Scientist: The target is a MazG-like nucleotide pyrophosphohydrolase: MNTPNRVRLDLISSTAQLIGMDVDEYRTAKALQAAFGEADFTVYVSAVTSMARGYVDALCWTQRAYDDDNADADLTLSDLGYGYDDLHPGTRARIIGELVALITAHPLAVRMYGANRRYSGCKGDAWSHFGHDYLLTRDGHGAGFWDRGLGDLGDYLTDIAKTMGEHDELSRDFDDPDNRLTDGETPR

The starting minibinder is: MSFRKLLKKALKYLGYSEKVIENVLDMRKEGLFPESDQKFFLRLAKKYMRENGLDDDIDDLDFDDD

Predicted complex (target, then binder):
Amino acid sequence: MNTPNRVRLDLISSTAQLIGMDVDEYRTAKALQAAFGEADFTVYVSAVTSMARGYVDALCWTQRAYDDDNADADLTLSDLGYGYDDLHPGTRARIIGELVALITAHPLAVRMYGANRRYSGCKGDAWSHFGHDYLLTRDGHGAGFWDRGLGDLGDYLTDIAKTMGEHDELSRDFDDPDNRLTDGETPR
Amino acid sequence: MSFRKLLKKALKYLGYSEKVIENVLDMRKEGLFPESDQKFFLRLAKKYMRENGLDDDIDDLDFDDD
């Protein structure tokens, strides 16, 4: 048992109790603050949303739309006009939850990525590029964190992403014109 | 040399900005550093020492040493 780690855990719990905050909420808030350099909750929401959009953009870019009803099996979901705004709320919540879990586990790696990722002349912001790189790395698409000039950080982020396994393919929901994409999981 | 000073030098050597370095050092000071990240940053500090001929104390490094 590591005594310094236990002392740090006790301090965090005590601080959360003094300010009337749940321990997990306090720890998450401090991790987001470290990752994004801001204490404003709207900044966190904006950054994580941007990551989720980049992540889903990569999902839709890389997933072929072929199935029994697809007239052109070479088209991707992106080619057919699917995107982030087509996700079922439960699917969107699970993706956002995974990104928050990644950030709270590795807030300084996220911070270092934001400061060092070069993307001159490309659309999006640092966080949409993070989400995009994360999906490509996780699913093994031949591009990702390792080839962005990040050196040791890129290798570390690659190792992190590889432990998560591949993202399950999205399904089209032809019966819901407002939420046309789902991962098939029941919302909780 | 303290681990704080070493970590600061290693991150500067790798090209990180003063803002990022300050964030890393603040997280370390607050005890909010995840253990897996501690190992990564310890490896970065050791790599810096090897690449700059500072190997006399490399096995004595302690992430919590100030």

Colleague: Nothing here comes from an assay; structures and effects on binding are all model predictions.

Scientist: What does V to E at position 24 of the binder do?

Colleague: V24, in helix 2, rests against target L108. Predicted affinity is lower with glutamate. The model finds no reliable placement, probably because a charge is poorly suited to this hydrophobic contact.

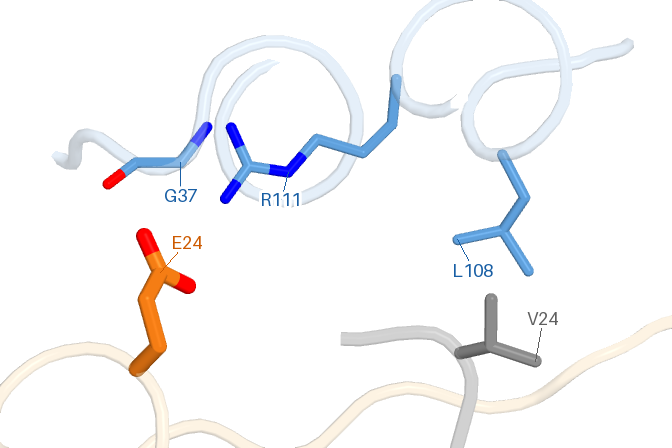
V to E at position 24, overlaid on the earlier pose, with the old side chain gray, the new orange, and target G37, L108 and R111 blue. Each close-up shows one of several predicted models, with close polar atoms joined by dashes; a bond that most other predictions lack is treated as absent in the text.

Scientist: And K to Y at position 19, with D to M at position 37?

Colleague: K19 in helix 2 grazes target R111, while D37 in helix 3 hydrogen-bonds to target H106 and Y156. The pair is predicted to destabilize the complex. No dependable pose emerges. Methionine cannot replace those hydrogen bonds, but either substitution could be responsible.

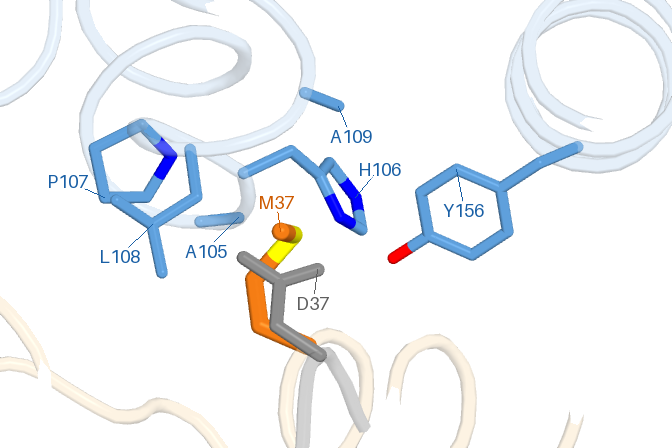
D to M at position 37, with target H106, L108 and Y156.

Scientist: What about F to W at position 41?

Colleague: F41, in helix 3, lies against target L108 and M112. The calculation disfavors tryptophan. Its contacts are uncertain, but the larger ring may not fit the space, and the starting design remains our template.

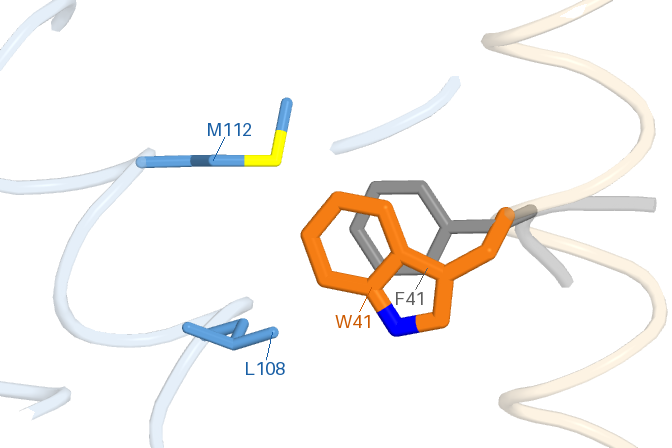
F to W at position 41, with target L108 and M112.

Scientist: The next step pairs N to A at position 23 with L to I at position 32.

Colleague: N23 in helix 2 brushes target Q33, A34, G37, L108 and R111; loop residue L32 leans on target K30. Predicted affinity is much higher, and this becomes the template. A23 skims only L108 and R111, while I32 still meets K30. Removing a polar group near L108 may help, as may a branched residue in the loop, but the effects cannot be separated.

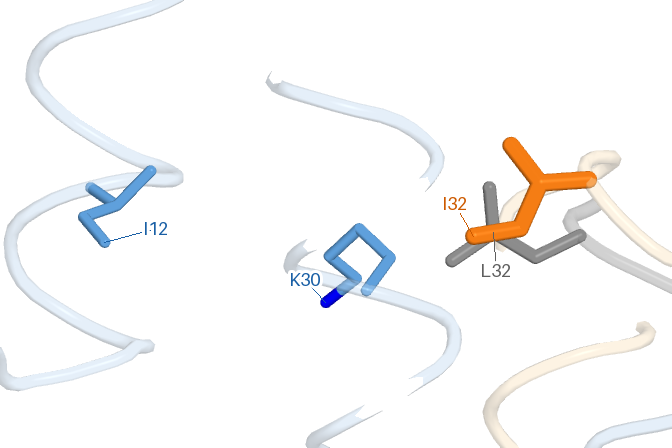
L to I at position 32, with target I12 and K30.

Scientist: How does F to V at position 40 fare?

Colleague: From helix 3, F40 spans target M112, D152, L153 and Y156. The valine variant is far less likely to bind, by the model. It has no convincing pose, plausibly because valine is too short to cover that patch.

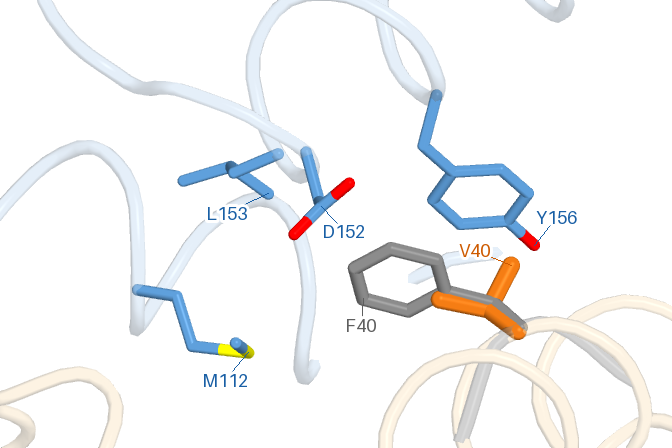
F to V at position 40, overlaid on the earlier pose, with target M112, D152, L153 and Y156.

Scientist: And Y to H at position 16?

Colleague: Y16 reaches from a loop to target M112 and N116. Histidine is expected to reduce affinity sharply. It keeps the M112 contact but loses N116, suggesting that the smaller ring lacks the necessary reach.

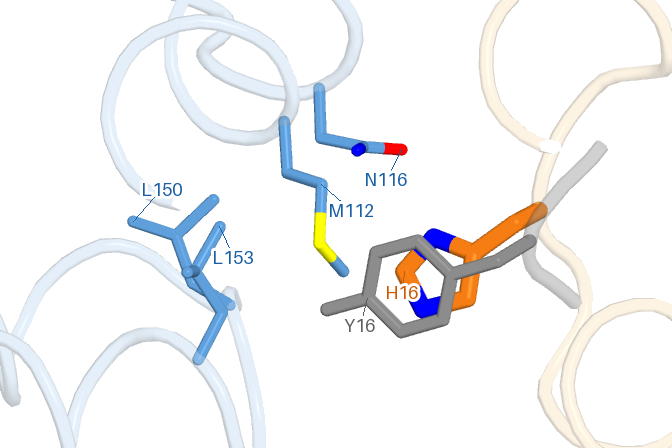
Y to H at position 16, with target M112, N116, L150 and L153.

Scientist: What follows from V to K at position 20 plus E to L at position 30?

Colleague: Both are in helix 2. V20 lightly touches target R111, M112 and A115, and binder E30 forms a salt bridge with target K30. The calculation strongly disfavors this step. The binder cannot be placed reliably; lysine might repel R111, and leucine cannot form the bridge, so either could contribute.

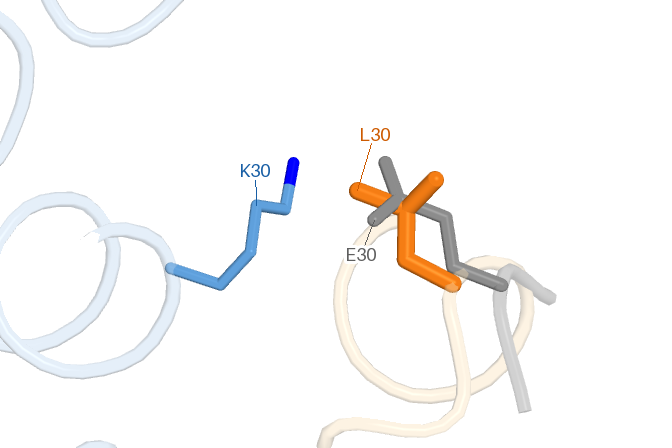
E to L at position 30, overlaid on the earlier pose, with target K30.

Scientist: What about A to M at position 23?

Colleague: A23 only just reaches target L108 and R111. Methionine is predicted to destabilize the complex greatly. It presses against target R111 and M112, while binder D37 trades its hydrogen bond to target H106 for one to the L108 backbone. The extra bulk may shift how the binder sits, so more contact need not mean a better fit.

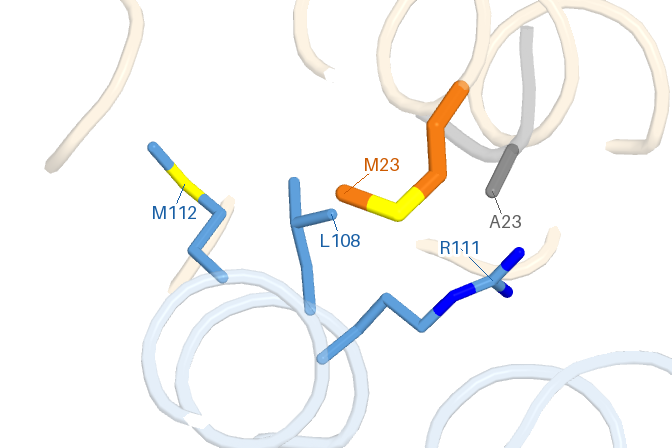
A to M at position 23, with target L108, R111 and M112.

Scientist: And F to I at position 33?

Colleague: F33 sits in the loop between helices 2 and 3, against target L108. Isoleucine is expected to enhance affinity greatly, and it joins the template. It touches the same leucine, so the contacts alone do not explain the gain. A compact, branched side chain may simply fit better than a ring.

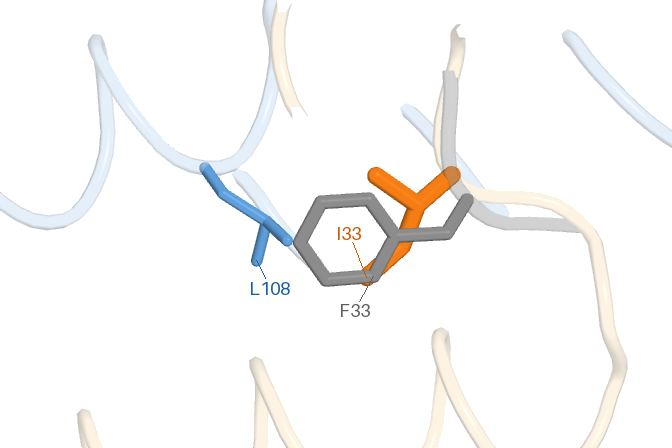
F to I at position 33, with target L108.

Scientist: What does F to M at position 41 do?

Colleague: F41 still contacts target L108 and M112. Predicted affinity is about the same, so the template keeps phenylalanine. Methionine holds both contacts, perhaps because it can flex into the space. Elsewhere, binder P34 gains target A105, and binder D37 meets L108 and hydrogen-bonds to its backbone, while binder I32 loses target K30.

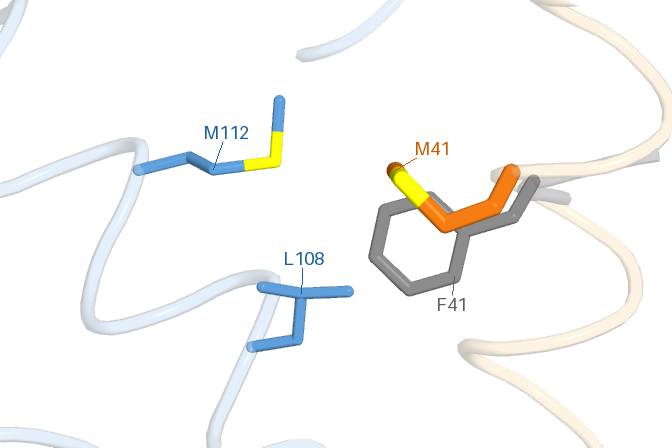
F to M at position 41, with target L108 and M112.

Scientist: How about K to I at position 8 with L to M at position 54?

Colleague: Neither K8 in helix 1 nor L54 in a loop touches the target consistently. The calculation has no real preference, and the template stands. The new residues also make no lasting contact, which probably explains the indifference.

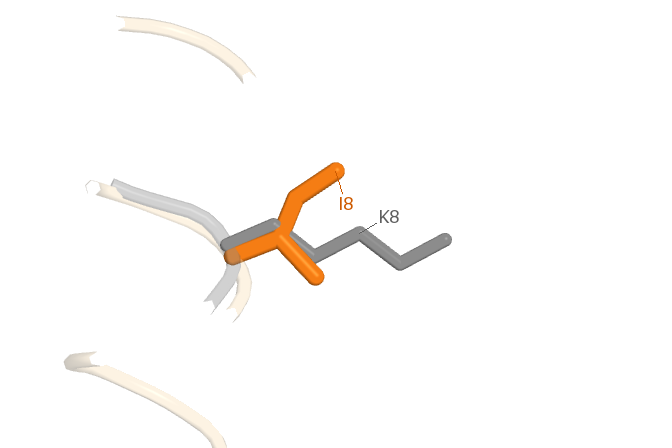
K to I at position 8, with no target residue near enough to draw.

Scientist: And E to L at position 30 with L to H at position 44?

Colleague: Here binder E30 hydrogen-bonds to target Y26 and pairs with target K30, while L44 in helix 3 rests on target D152. By the model, this variant is much less likely to bind. No trustworthy pose results. Both steps with leucine at position 30 fare badly, hinting that the glutamate matters, but neither isolates it.

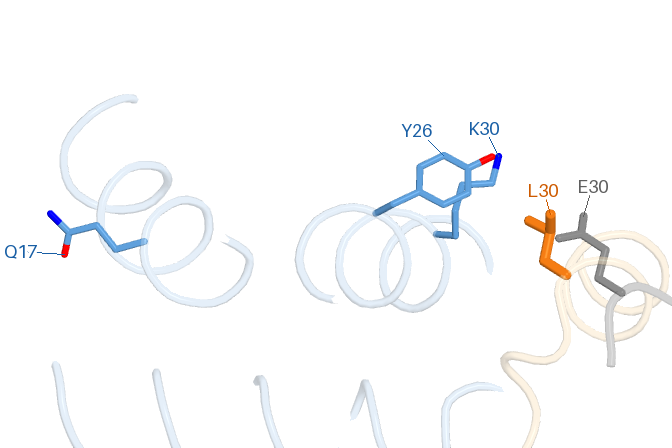
E to L at position 30, with target Q17, Y26 and K30.

Scientist: What happens with Y to L at position 16?

Colleague: Y16 still lies across target M112 and N116. Predicted affinity is far lower with leucine. The placement becomes uncertain. Taken with histidine, this suggests that neither a small ring nor hydrophobicity alone replaces tyrosine's long aromatic side chain and polar tip.

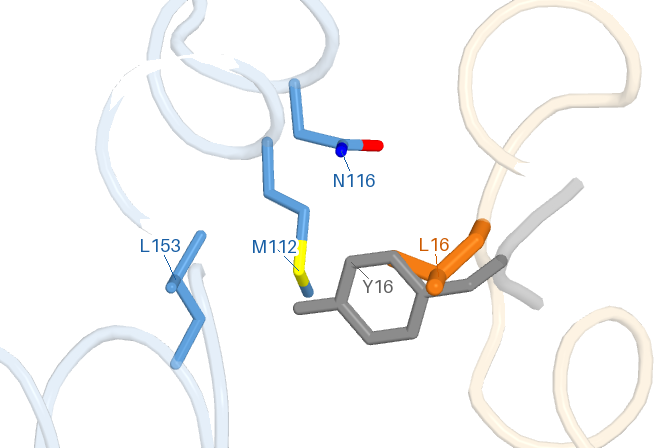
Y to L at position 16, with target M112, N116 and L153.

Scientist: And D to E at position 37?

Colleague: D37 hydrogen-bonds to target H106 and Y156 and rests against the latter. Glutamate is predicted to stabilize the complex, and it enters the template. It lies against target H106, L108 and Y156, hydrogen-bonds to the backbone of L108 and A109, and keeps its own backbone bond to Y156. Binder P34 gains target A105, while binder S36 loses a backbone bond to Y156. The extra carbon probably helps the carboxylate reach the target's backbone amides.

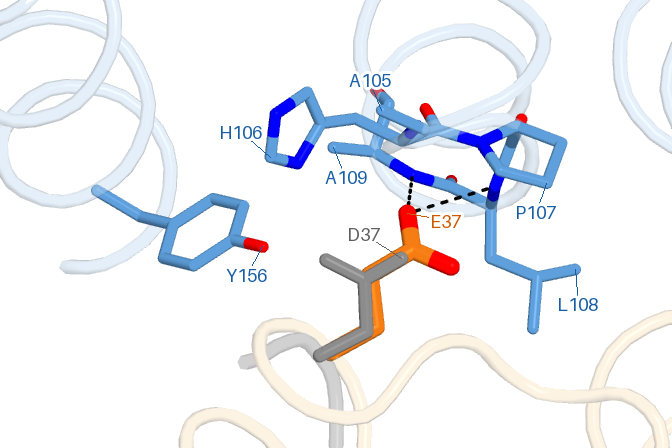
D to E at position 37, with target H106, L108, A109 and Y156.

Scientist: What about I to F at position 33 with K to Y at position 47?

Colleague: I33 touches target L108, and K47 in helix 3 forms a salt bridge with target D152. Together the substitutions are expected to reduce affinity substantially. F33 still meets L108, Y47 has no stable contact, and binder S36 regains its backbone bond to target Y156. Undoing the earlier gain at position 33 probably hurts, and losing the bridge may add to it.

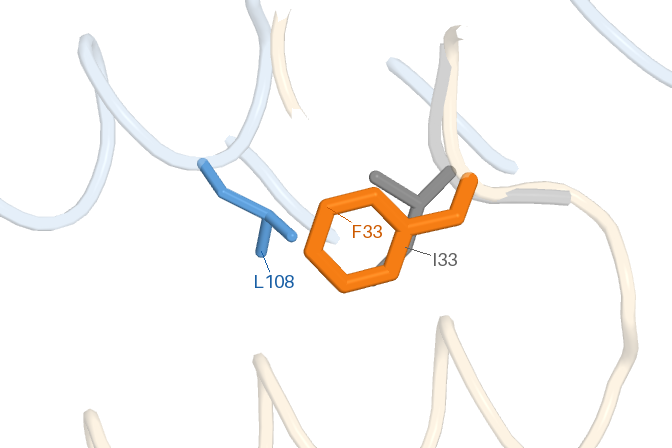
I to F at position 33, with the old binder overlaid on the new pose beside target L108.

Scientist: And Q to R at position 38 with M to K at position 49?

Colleague: Both are in helix 3, with no persistent target contact. Predicted affinity is essentially unchanged, so neither is kept. R38 just brushes target N5 and K49 finds no regular partner, so both seem peripheral.

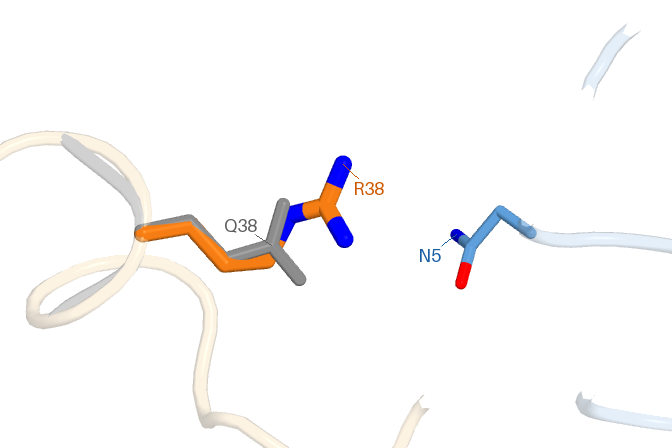
Q to R at position 38, with the old binder overlaid on the new pose beside target N5.

Scientist: Which design ranks highest overall?

Colleague: The one carrying A23, I32, I33 and E37, with a confidently modelled interface and far higher predicted affinity than the start: MSFRKLLKKALKYLGYSEKVIEAVLDMRKEGIIPESEQKFFLRLAKKYMRENGLDDDIDDLDFDDD

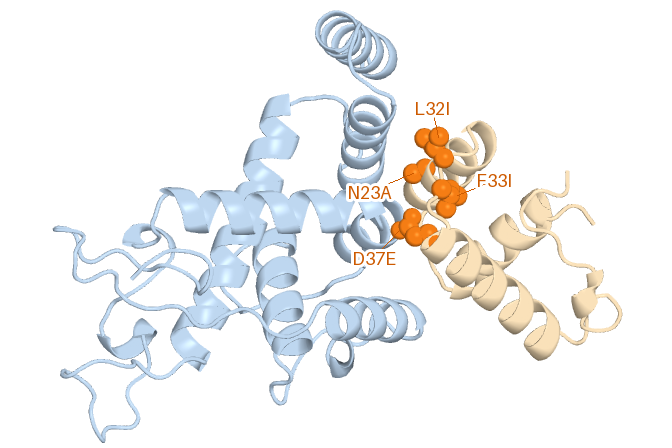
The final complex, with the target pale blue, the binder pale orange, and side chains that differ from the start as orange spheres.

Scientist: So what does this target want from a binder?

Colleague: The predictions favor hydrophobic side chains around target L108, supplied by binder V24, M27, I33 and F41, with methionine tolerated at position 41. They favor large aromatics at binder positions 16 and 40: tyrosine across target M112 and N116, and phenylalanine over M112, L153 and Y156. At binder position 37, they prefer a glutamate that reaches the target backbone. Binder A23 and I32 are favored as a pair. Salt bridges from binder E30 to target K30 and from binder K47 to target D152 look worth keeping, though neither is examined alone.

They disfavor a negative charge at binder position 24, methionine at 23, phenylalanine at 33, tryptophan at 41, and smaller side chains at 16 or 40.